# Fitting a minibinder to a zinc-dependent hydrolase

The site on this glyoxylase-family, Zn-dependent hydrolase from Ktedonobacteraceae is largely made of loops, with aromatic rings lying among charged groups. A binder must cover the rings while giving any polar group it buries a substitute for water.

Target: MGVESKEMVMSESLQQLAENIWIFPRDRDANKVQPNVGVICTATQTVLIDSGNSPSHARRIQAALEKIQAPPVTHIIYTHHHWDHTFGACVFGAPVIAHDLCQELLTHSAEQLSRQQESAQHNPLAQAIERESTFRYILPSTTFARTMTLSLDGLTLELEHVGGAHAADSIVVRIKERGVMFLGDCYYPPPAYQQSDKQKTNWSMLASFIKEPGFDIFVEGHSNPLKGAAFLKRLSISLMARI

Starting binder, 94 residues: QPASVSLFLEMLLHPLEHALYFLREQRLDRDDDDDDDADADDRTAERLVQAAQRRMVAMYQGGASDDTIQNFFRGIADALANGDIDRMRYLLDQ

Folding the sequences together gives this model.
Amino acid sequence: MGVESKEMVMSESLQQLAENIWIFPRDRDANKVQPNVGVICTATQTVLIDSGNSPSHARRIQAALEKIQAPPVTHIIYTHHHWDHTFGACVFGAPVIAHDLCQELLTHSAEQLSRQQESAQHNPLAQAIERESTFRYILPSTTFARTMTLSLDGLTLELEHVGGAHAADSIVVRIKERGVMFLGDCYYPPPAYQQSDKQKTNWSMLASFIKEPGFDIFVEGHSNPLKGAAFLKRLSISLMARI
Amino acid sequence: QPASVSLFLEMLLHPLEHALYFLREQRLDRDDDDDDDADADDRTAERLVQAAQRRMVAMYQGGASDDTIQNFFRGIADALANGDIDRMRYLLDQ
Repeated sequence: MGVESKEMVMSESLQQLAENIWIFPRDRDANKVQPNVGVICTATQTVLIDSGNSPSHARRIQAALEKIQAPPVTHIIYTHHHWDHTFGACVFGAPVIAHDLCQELLTHSAEQLSRQQESAQHNPLAQAIERESTFRYILPSTTFARTMTLSLDGLTLELEHVGGAHAADSIVVRIKERGVMFLGDCYYPPPAYQQSDKQKTNWSMLASFIKEPGFDIFVEGHSNPLKGAAFLKRLSISLMARI
Repeated sequence: QPASVSLFLEMLLHPLEHALYFLREQRLDRDDDDDDDADADDRTAERLVQAAQRRMVAMYQGGASDDTIQNFFRGIADALANGDIDRMRYLLDQ
């Protein structure tokens, strides 16, 4: 039993949530900053919801897809622009769909990185990216302002811009035929570097999604998927008021 | 603006942000009646993590070196991993 070798080679399995719908699960280790990555598999296509935090994370997702003999990845959808959701996309070679603002924000970030590399200034991020020699920003090639529908072999993905304090470009993805909604981080507090007097989780936003008819499974970025009715029962008025 | 905060700081803040998600998850999984002491400990840790994030932003805005910010982060992350609330308070009082 090679205990230490397990940390290197331990394959993570996709978790199935419903017919056609899986996740590559988040990691509880805060230092990894590993969000859930959605995986929608039909007869001919695989669509990812987000892309992982790095090429290394994305290669683990790719290995898990191979284990279930998933169809080719034909699209990636970014829920929002943050690095831990977008830095794995370069591994897959698929076009990216996101909100208009996500494209704008990532274009700016890519230009900033290029300028830093040209200046030859010391930059710890540049050093981290160099250890991930295959990393490149992958910009959305298809964007939308309010809503977009993607049809996959009769399965329907409905994308909607919801914004929010965490990231203004945030979208959700509804898969009504399966009762599953991907939320990303849309109801999370704003990042600490954005000065805001609303440094709190937007529980009312989450409750509004959970109350929407026809959905039972809610996939957020950094926690286990939520079962709607059971979670709403636990998320009482008194609990929301205490936090 | 998010772009004016270096990606270095953003990537360093995210593990702490993830820890806040974890602490919230633990509280929501507990019955309030059964775990009042554990809930209070988690709320304390949450407040200290948020204070640490604010300190790191303030250090960045005040021109502290990347090494200084990173060393503070490592101290907080290590203390949090060990459940060492007193150590977190100590580091924040410095």

All structures and binding outcomes here are computed predictions, not measurements. Each mutant is made from, and compared with, the best design so far, called the template. Mutations always refer to the binder.

## 1. Y21E

Tyr21, in the binder's first helix, lies against target Tyr188 and His222. Y21E is predicted to be strongly unfavorable for binding. The glutamate keeps Tyr188 but loses His222, and among other shifts binder Glu25 loses its salt bridge to target Arg26. A charged, flexible chain probably replaces a ring poorly between these aromatics.

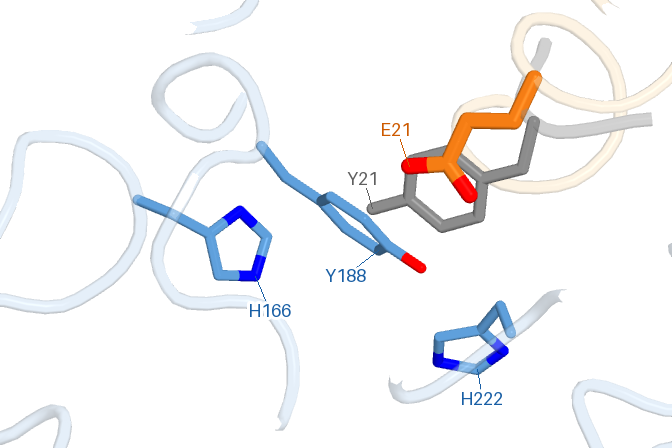
Y21E near target Tyr188 and His222, with the old side chain gray, the new one orange and target residues blue. Dashes in these pictures mark polar contacts in a single prediction; the text follows the consensus of the predictions, so the two can differ.

## 2. P2E+L7M+A19I

Binder Leu7 rests on target Phe87, while Pro2 and Ala19 graze target Gln194 and Ala30. In the model, the trio seems to hurt binding badly. No reliable pose emerges, so it is discarded without a clear culprit.

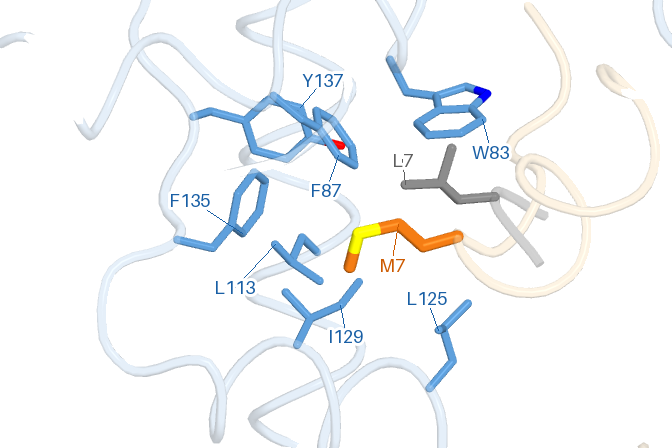
L7M near target Trp83, Phe87 and Leu125.

## 3. L13I

Leu13, in the first helix, leans on target Tyr193. Predicted binding under L13I is impaired. Isoleucine reaches the same ring, so the contacts do not explain the loss, though branching nearer the backbone may suit the helix less well.

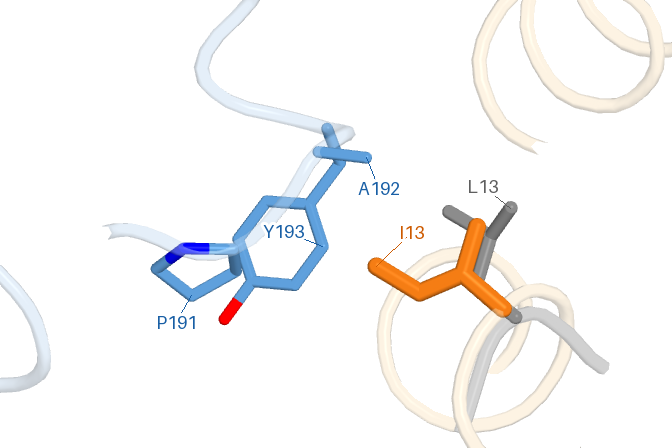
L13I beside target Pro191, Ala192 and Tyr193.

## 4. E10D+H18K+L28F

Along the first helix, Glu10 contacts target Trp83 and Tyr193; His18 meets Ala30, Val33 and His222; and Leu28 meets Trp203 and Phe231. Grafting these mutations onto the template greatly loosens its predicted grip. The binder cannot be placed with confidence, and any of these changes to reach, charge or bulk could be responsible.

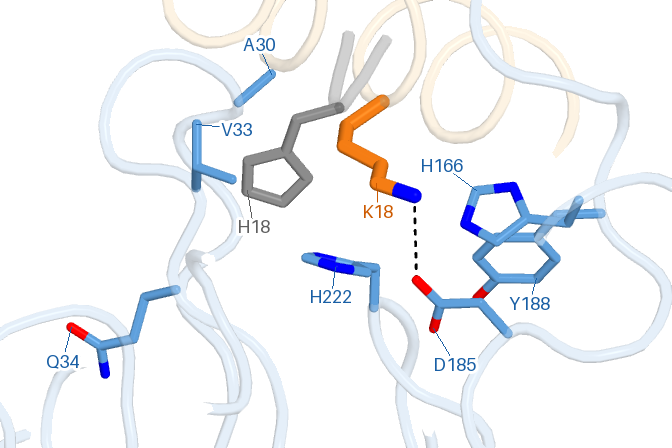
H18K near target Ala30, Val33 and His222.

## 5. A3F+L13E+A19I

Binder Ala3 and Ala19 skim target Gln112 and Ala30, and Leu13 covers Tyr193. Carrying these mutations, the binder is expected to bind far worse than the template. Its placement is uncertain. Putting a carboxylate against the tyrosine is a plausible cost, but is not isolated here.

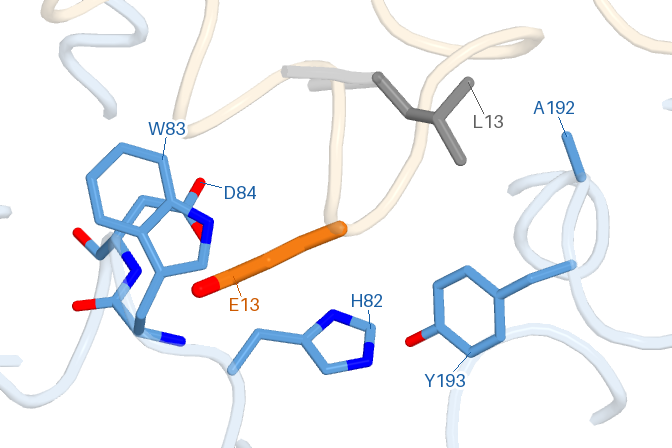
L13E laid onto the template's pose, near target Ala192 and Tyr193.

## 6. H14E

Binder His14 sits against target Val33 and Trp83, hydrogen-bonding to the latter. H14E is computed to be very unfavorable for binding, and yields no dependable pose. Glutamate gives up the ring and its ability to donate a hydrogen bond, and may be repelled by nearby target Asp84.

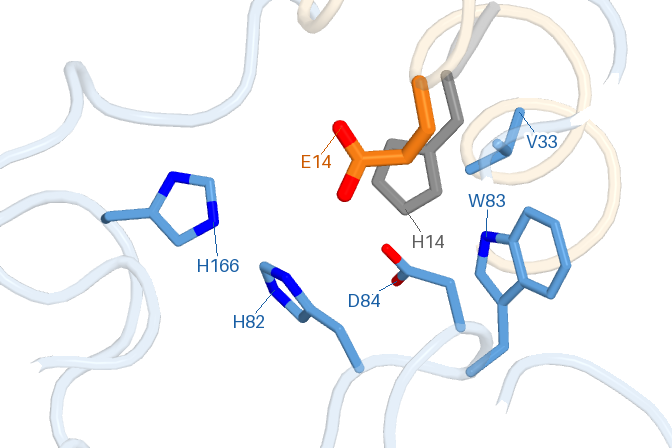
H14E near target Val33, Trp83 and Asp84.

## 7. R27Q+V57L+D66F

Val57, in the second helix, touches target Ala192 and Tyr193. Binder Asp66 brushes target Pro124, and Arg27 has no steady partner. This set seems to hurt predicted binding severely, leaving the docking unresolved. Leucine might crowd the tyrosine's loop, though the other mutations could equally be at fault.

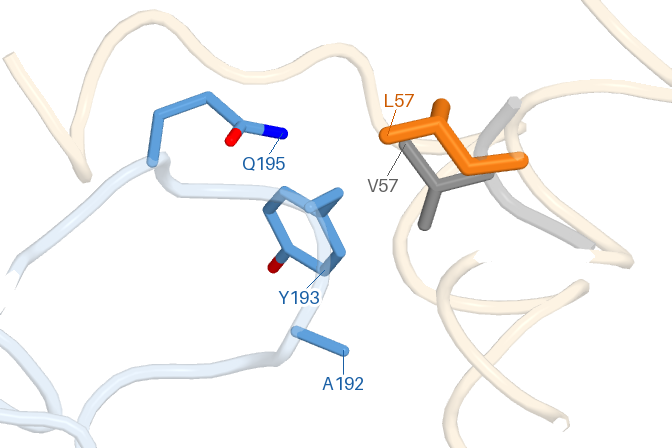
V57L laid onto the template's pose, near target Ala192 and Tyr193.

## 8. A3R+H18N+Y21E

Binder Ala3 grazes target Gln112, while His18 and Tyr21 share target His222 and also reach Val33 and Tyr188, respectively. Modelled binding is sharply impaired, with no trustworthy pose. Y21E was damaging alone and could account for this, so we learn little about its companions.

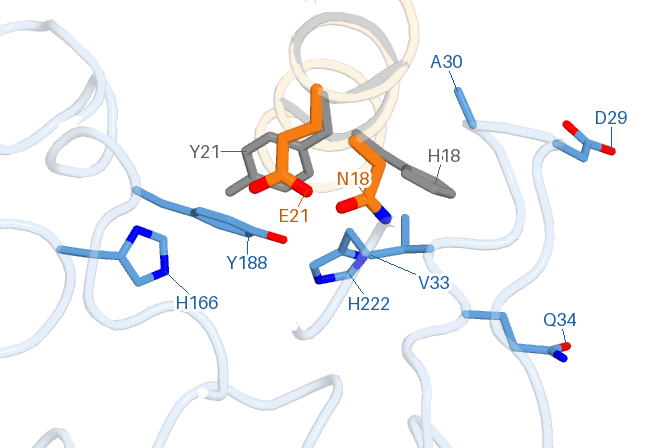
H18N and Y21E laid onto the template's pose, near target Val33, Tyr188 and His222.

## 9. F8Y+E10D+R43M

Binder Phe8 rests on target Pro124, Glu10 spans Trp83 and Tyr193, and Arg43 makes no lasting contact. Together the mutations loosen the predicted grip considerably. Tyr8 now meets target Asn123 and Leu125, Asp10 keeps both rings, and Met43 grazes Arg242. The binder's N-terminus gains contacts, but Met11 loses target Leu125 and Val57 loses Tyr193, suggesting poorer hydrophobic seating.

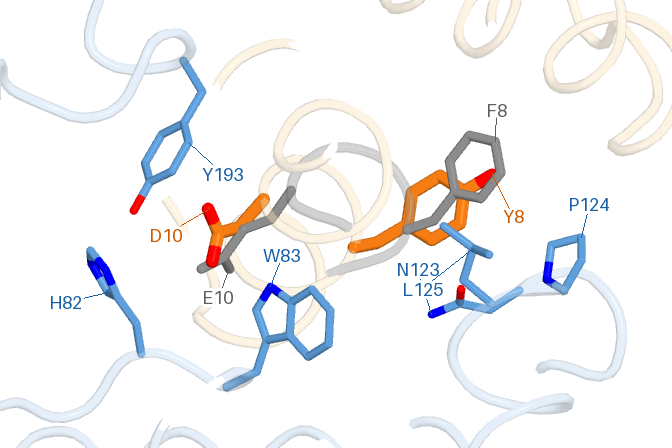
E10D and F8Y near target Trp83, Pro124, Leu125 and Tyr193.

## 10. A3N

Ala3, in the N-terminal loop, only brushes target Gln112. With A3N, the binder is predicted to bind like the template, which stays unchanged. Asn3 settles against target Gln194, while binder His18 loses Val33. This flexible end probably contributes little.

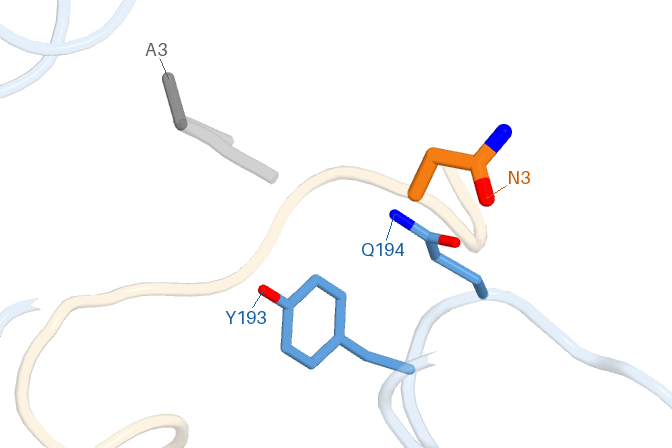
A3N near target Tyr193 and Gln194, with the old binder laid onto the new pose.

## 11. P15V

Pro15 lies within the first helix, against target Asn31 and Val33. P15V is predicted to be favorable for binding and becomes the template. Valine keeps both partners, and binder His18 gains a hydrogen bond to the backbone of target Lys32. Restoring the backbone NH that proline lacks may let the helix sit better against this loop.

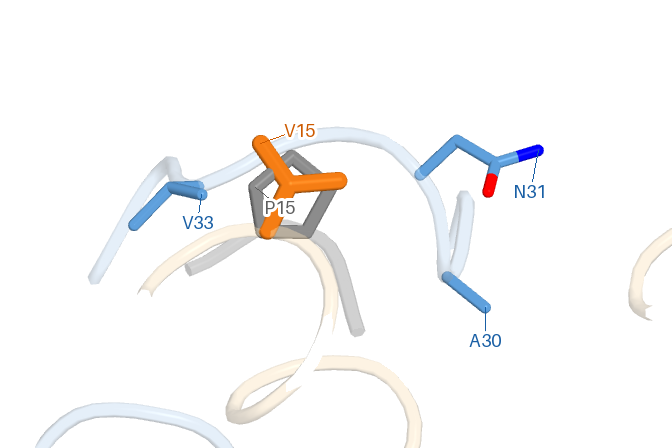
P15V beside target Ala30, Asn31 and Val33.

## 12. E10Q+H18N

Binder Glu10 touches target Trp83 and Tyr193. His18 now hydrogen-bonds to the backbone of target Ala30 and Lys32 and also contacts Val33 and His222. The pair seems to help predicted binding and is carried forward. Gln10 keeps only Tyr193, and Asn18 keeps the backbone bonds with less packing. A compact amide may suit that loop, or removing a charge near the rings may help; the effects cannot be separated.

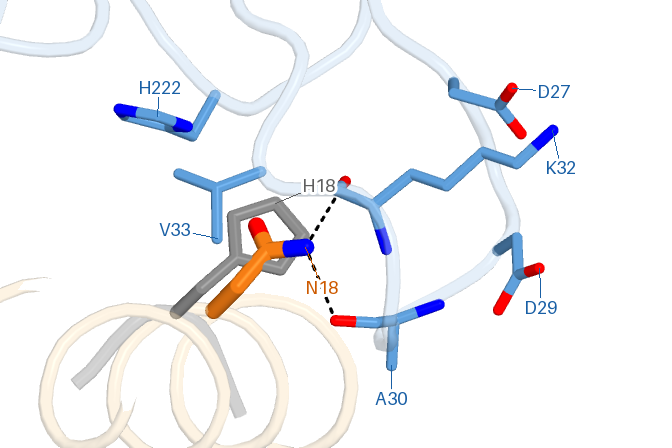
H18N near target Ala30, Lys32, Val33 and His222.

## 13. R30Q+D31N

In the loop after the first helix, binder Arg30 grazes target Lys233 and Asp31 forms a salt bridge with it. Computed binding is preserved, and the mutations are not retained. Gln30 has no steady contact and Asn31 merely skims the lysine. The bridge may be worth little, as exposed ones often are.

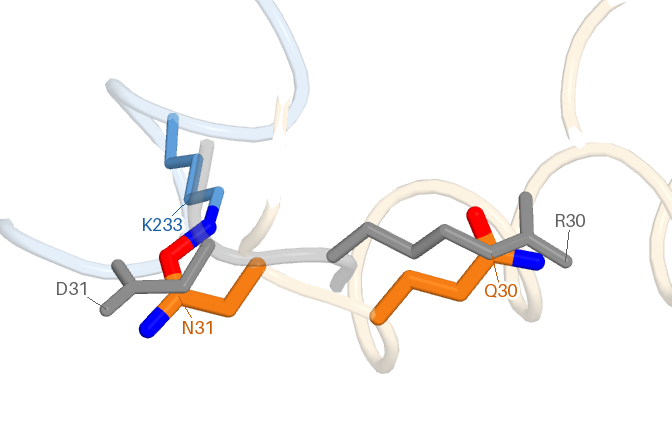
D31N and R30Q near target Lys233.

## 14. Q10E+N18L+D66H

Binder Gln10 meets target Tyr193, Asn18 bonds to the Ala30 and Lys32 backbone, and Asp66 now rests on Pro124. Grafting on this trio greatly weakens the modelled grip, and no convincing pose remains. Leucine's side chain cannot make those hydrogen bonds, a likely cost, although the restored charge at position 10 or His66 may contribute.

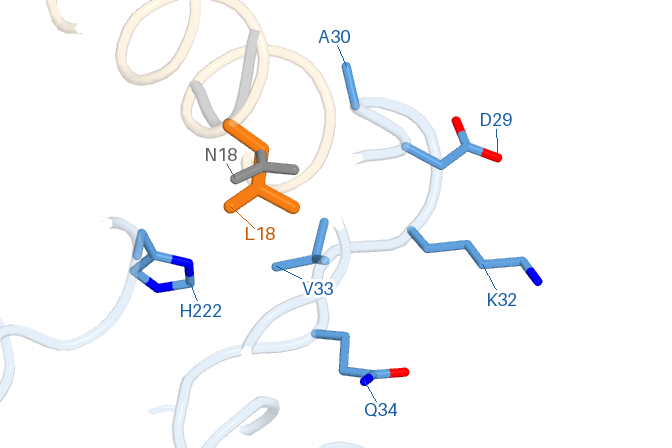
N18L laid onto the template's pose, near target Ala30, Lys32 and Val33.

## 15. A3L+E25Y+D31N

Binder Glu25 pairs with target Arg26, touches Ser223 and bonds to the Asn224 backbone. Ala3 skims target Tyr193, and Asp31 pairs with Lys233. This mutant is expected to bind far worse than the template, and its position is ill-defined. Since D31N and another change at position 3 were tolerated, suspicion falls on E25Y, which removes the charge facing the arginine.

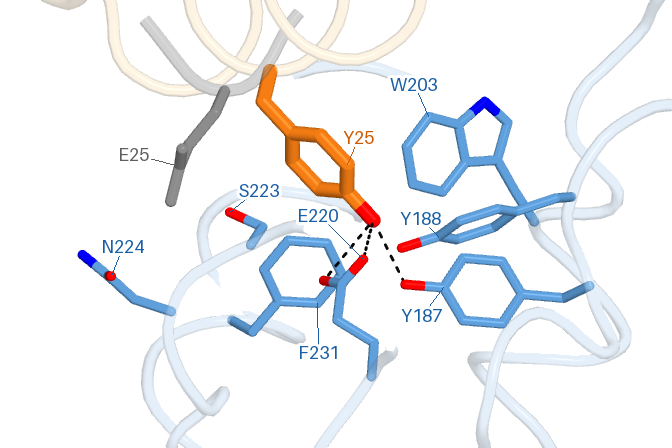
E25Y near target Glu220, Ser223 and Asn224.

## 16. R27M+D32E+D39L

Binder Arg27 in the first helix, Asp32 in the following loop and Asp39 in the second helix all lack steady target contacts. The combination is predicted to be favorable for binding and becomes the template. Met27 makes a backbone hydrogen bond with target Arg242, Leu39 grazes that arginine and Glu32 brushes Ile237, while Glu25 loses Ser223. Removing Arg27 may ease repulsion from Arg242, but no single mutation can be credited.

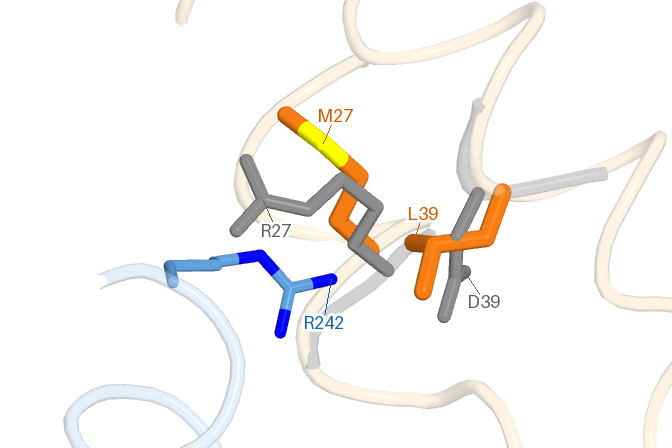
R27M and D39L near target Arg242.

## 17. P2E

Pro2, at the binder's N-terminus, has no regular partner. P2E seems binding-neutral in the model and is not kept. Glutamate only skims target Tyr193 and Gln194, and binder Glu25 regains Ser223. The position is probably too peripheral to matter.

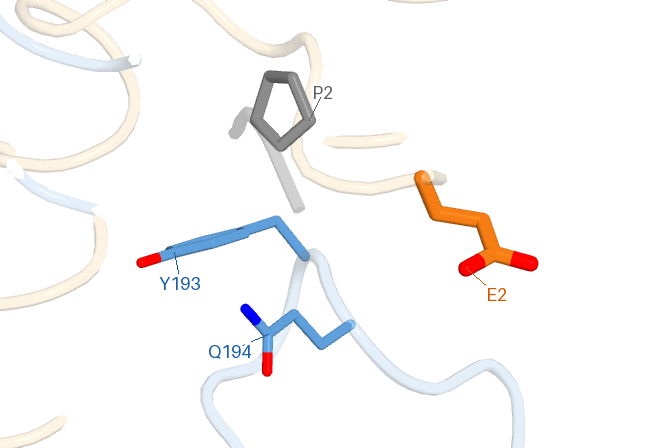
P2E near target Tyr193 and Gln194, with the old binder laid onto the new pose.

## 18. A19V+Y21E

Binder Ala19 grazes target Ala30, and Tyr21 still lies against Tyr188 and His222. Predicted binding is severely impaired, without a credible pose. Losing the tyrosine could again suffice, although every mutant with a larger residue at position 19 has also fared badly.

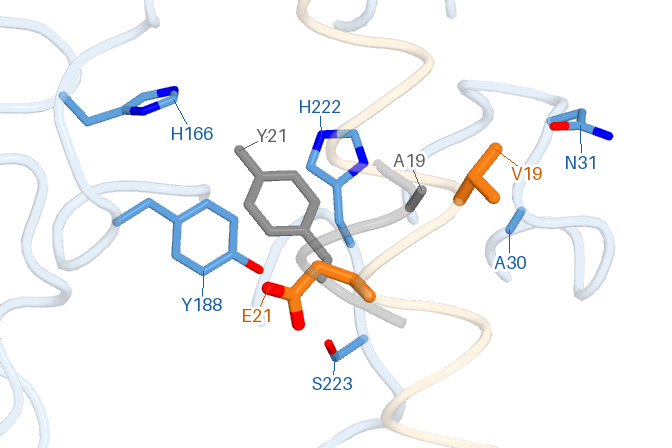
Y21E and A19V laid onto the template's pose, near target Ala30, Tyr188 and His222.

## What the target wants

The best design carries E10Q+P15V+H18N+R27M+D32E+D39L. It has a confidently modelled interface and is predicted to bind far better than the start.

Final binder: QPASVSLFLQMLLHVLENALYFLREQMLDRDEDDDDDALADDRTAERLVQAAQRRMVAMYQGGASDDTIQNFFRGIADALANGDIDRMRYLLDQ

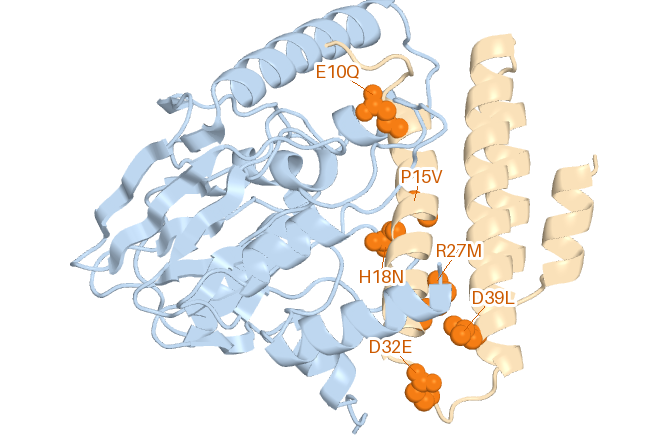
The final complex, with the target pale blue, the binder pale orange and side chains that differ from the start as orange spheres.

The binder's first helix carries most of the interface. Single mutations show that the predictions favor tyrosine at 21 against target Tyr188 and His222, leucine at 13 against Tyr193, and valine over proline at 15. They also favor histidine at 14, which in the final model hydrogen-bonds to target Trp83 and Asp84.

Combined mutations suggest, less firmly, a neutral amide at 10, a small hydrogen-bonding side chain at 18 for the target's Ala30–Lys32 backbone, an acid at 25 for Arg26, and uncharged residues at 27 and 39 near Arg242. The final model also places binder Leu7 and Met11 on target Trp83 and Phe87, Leu28 on Trp203 and Phe231, and Arg24 in a salt bridge with Glu220, though none was tested alone.

The predictions disfavor glutamate at 14 or 21, isoleucine at 13 and, tentatively, added bulk at 19. Positions 2, 3, 30 and 31 accept the neutral-ranking polar substitutions tried there, but offer no predicted gain.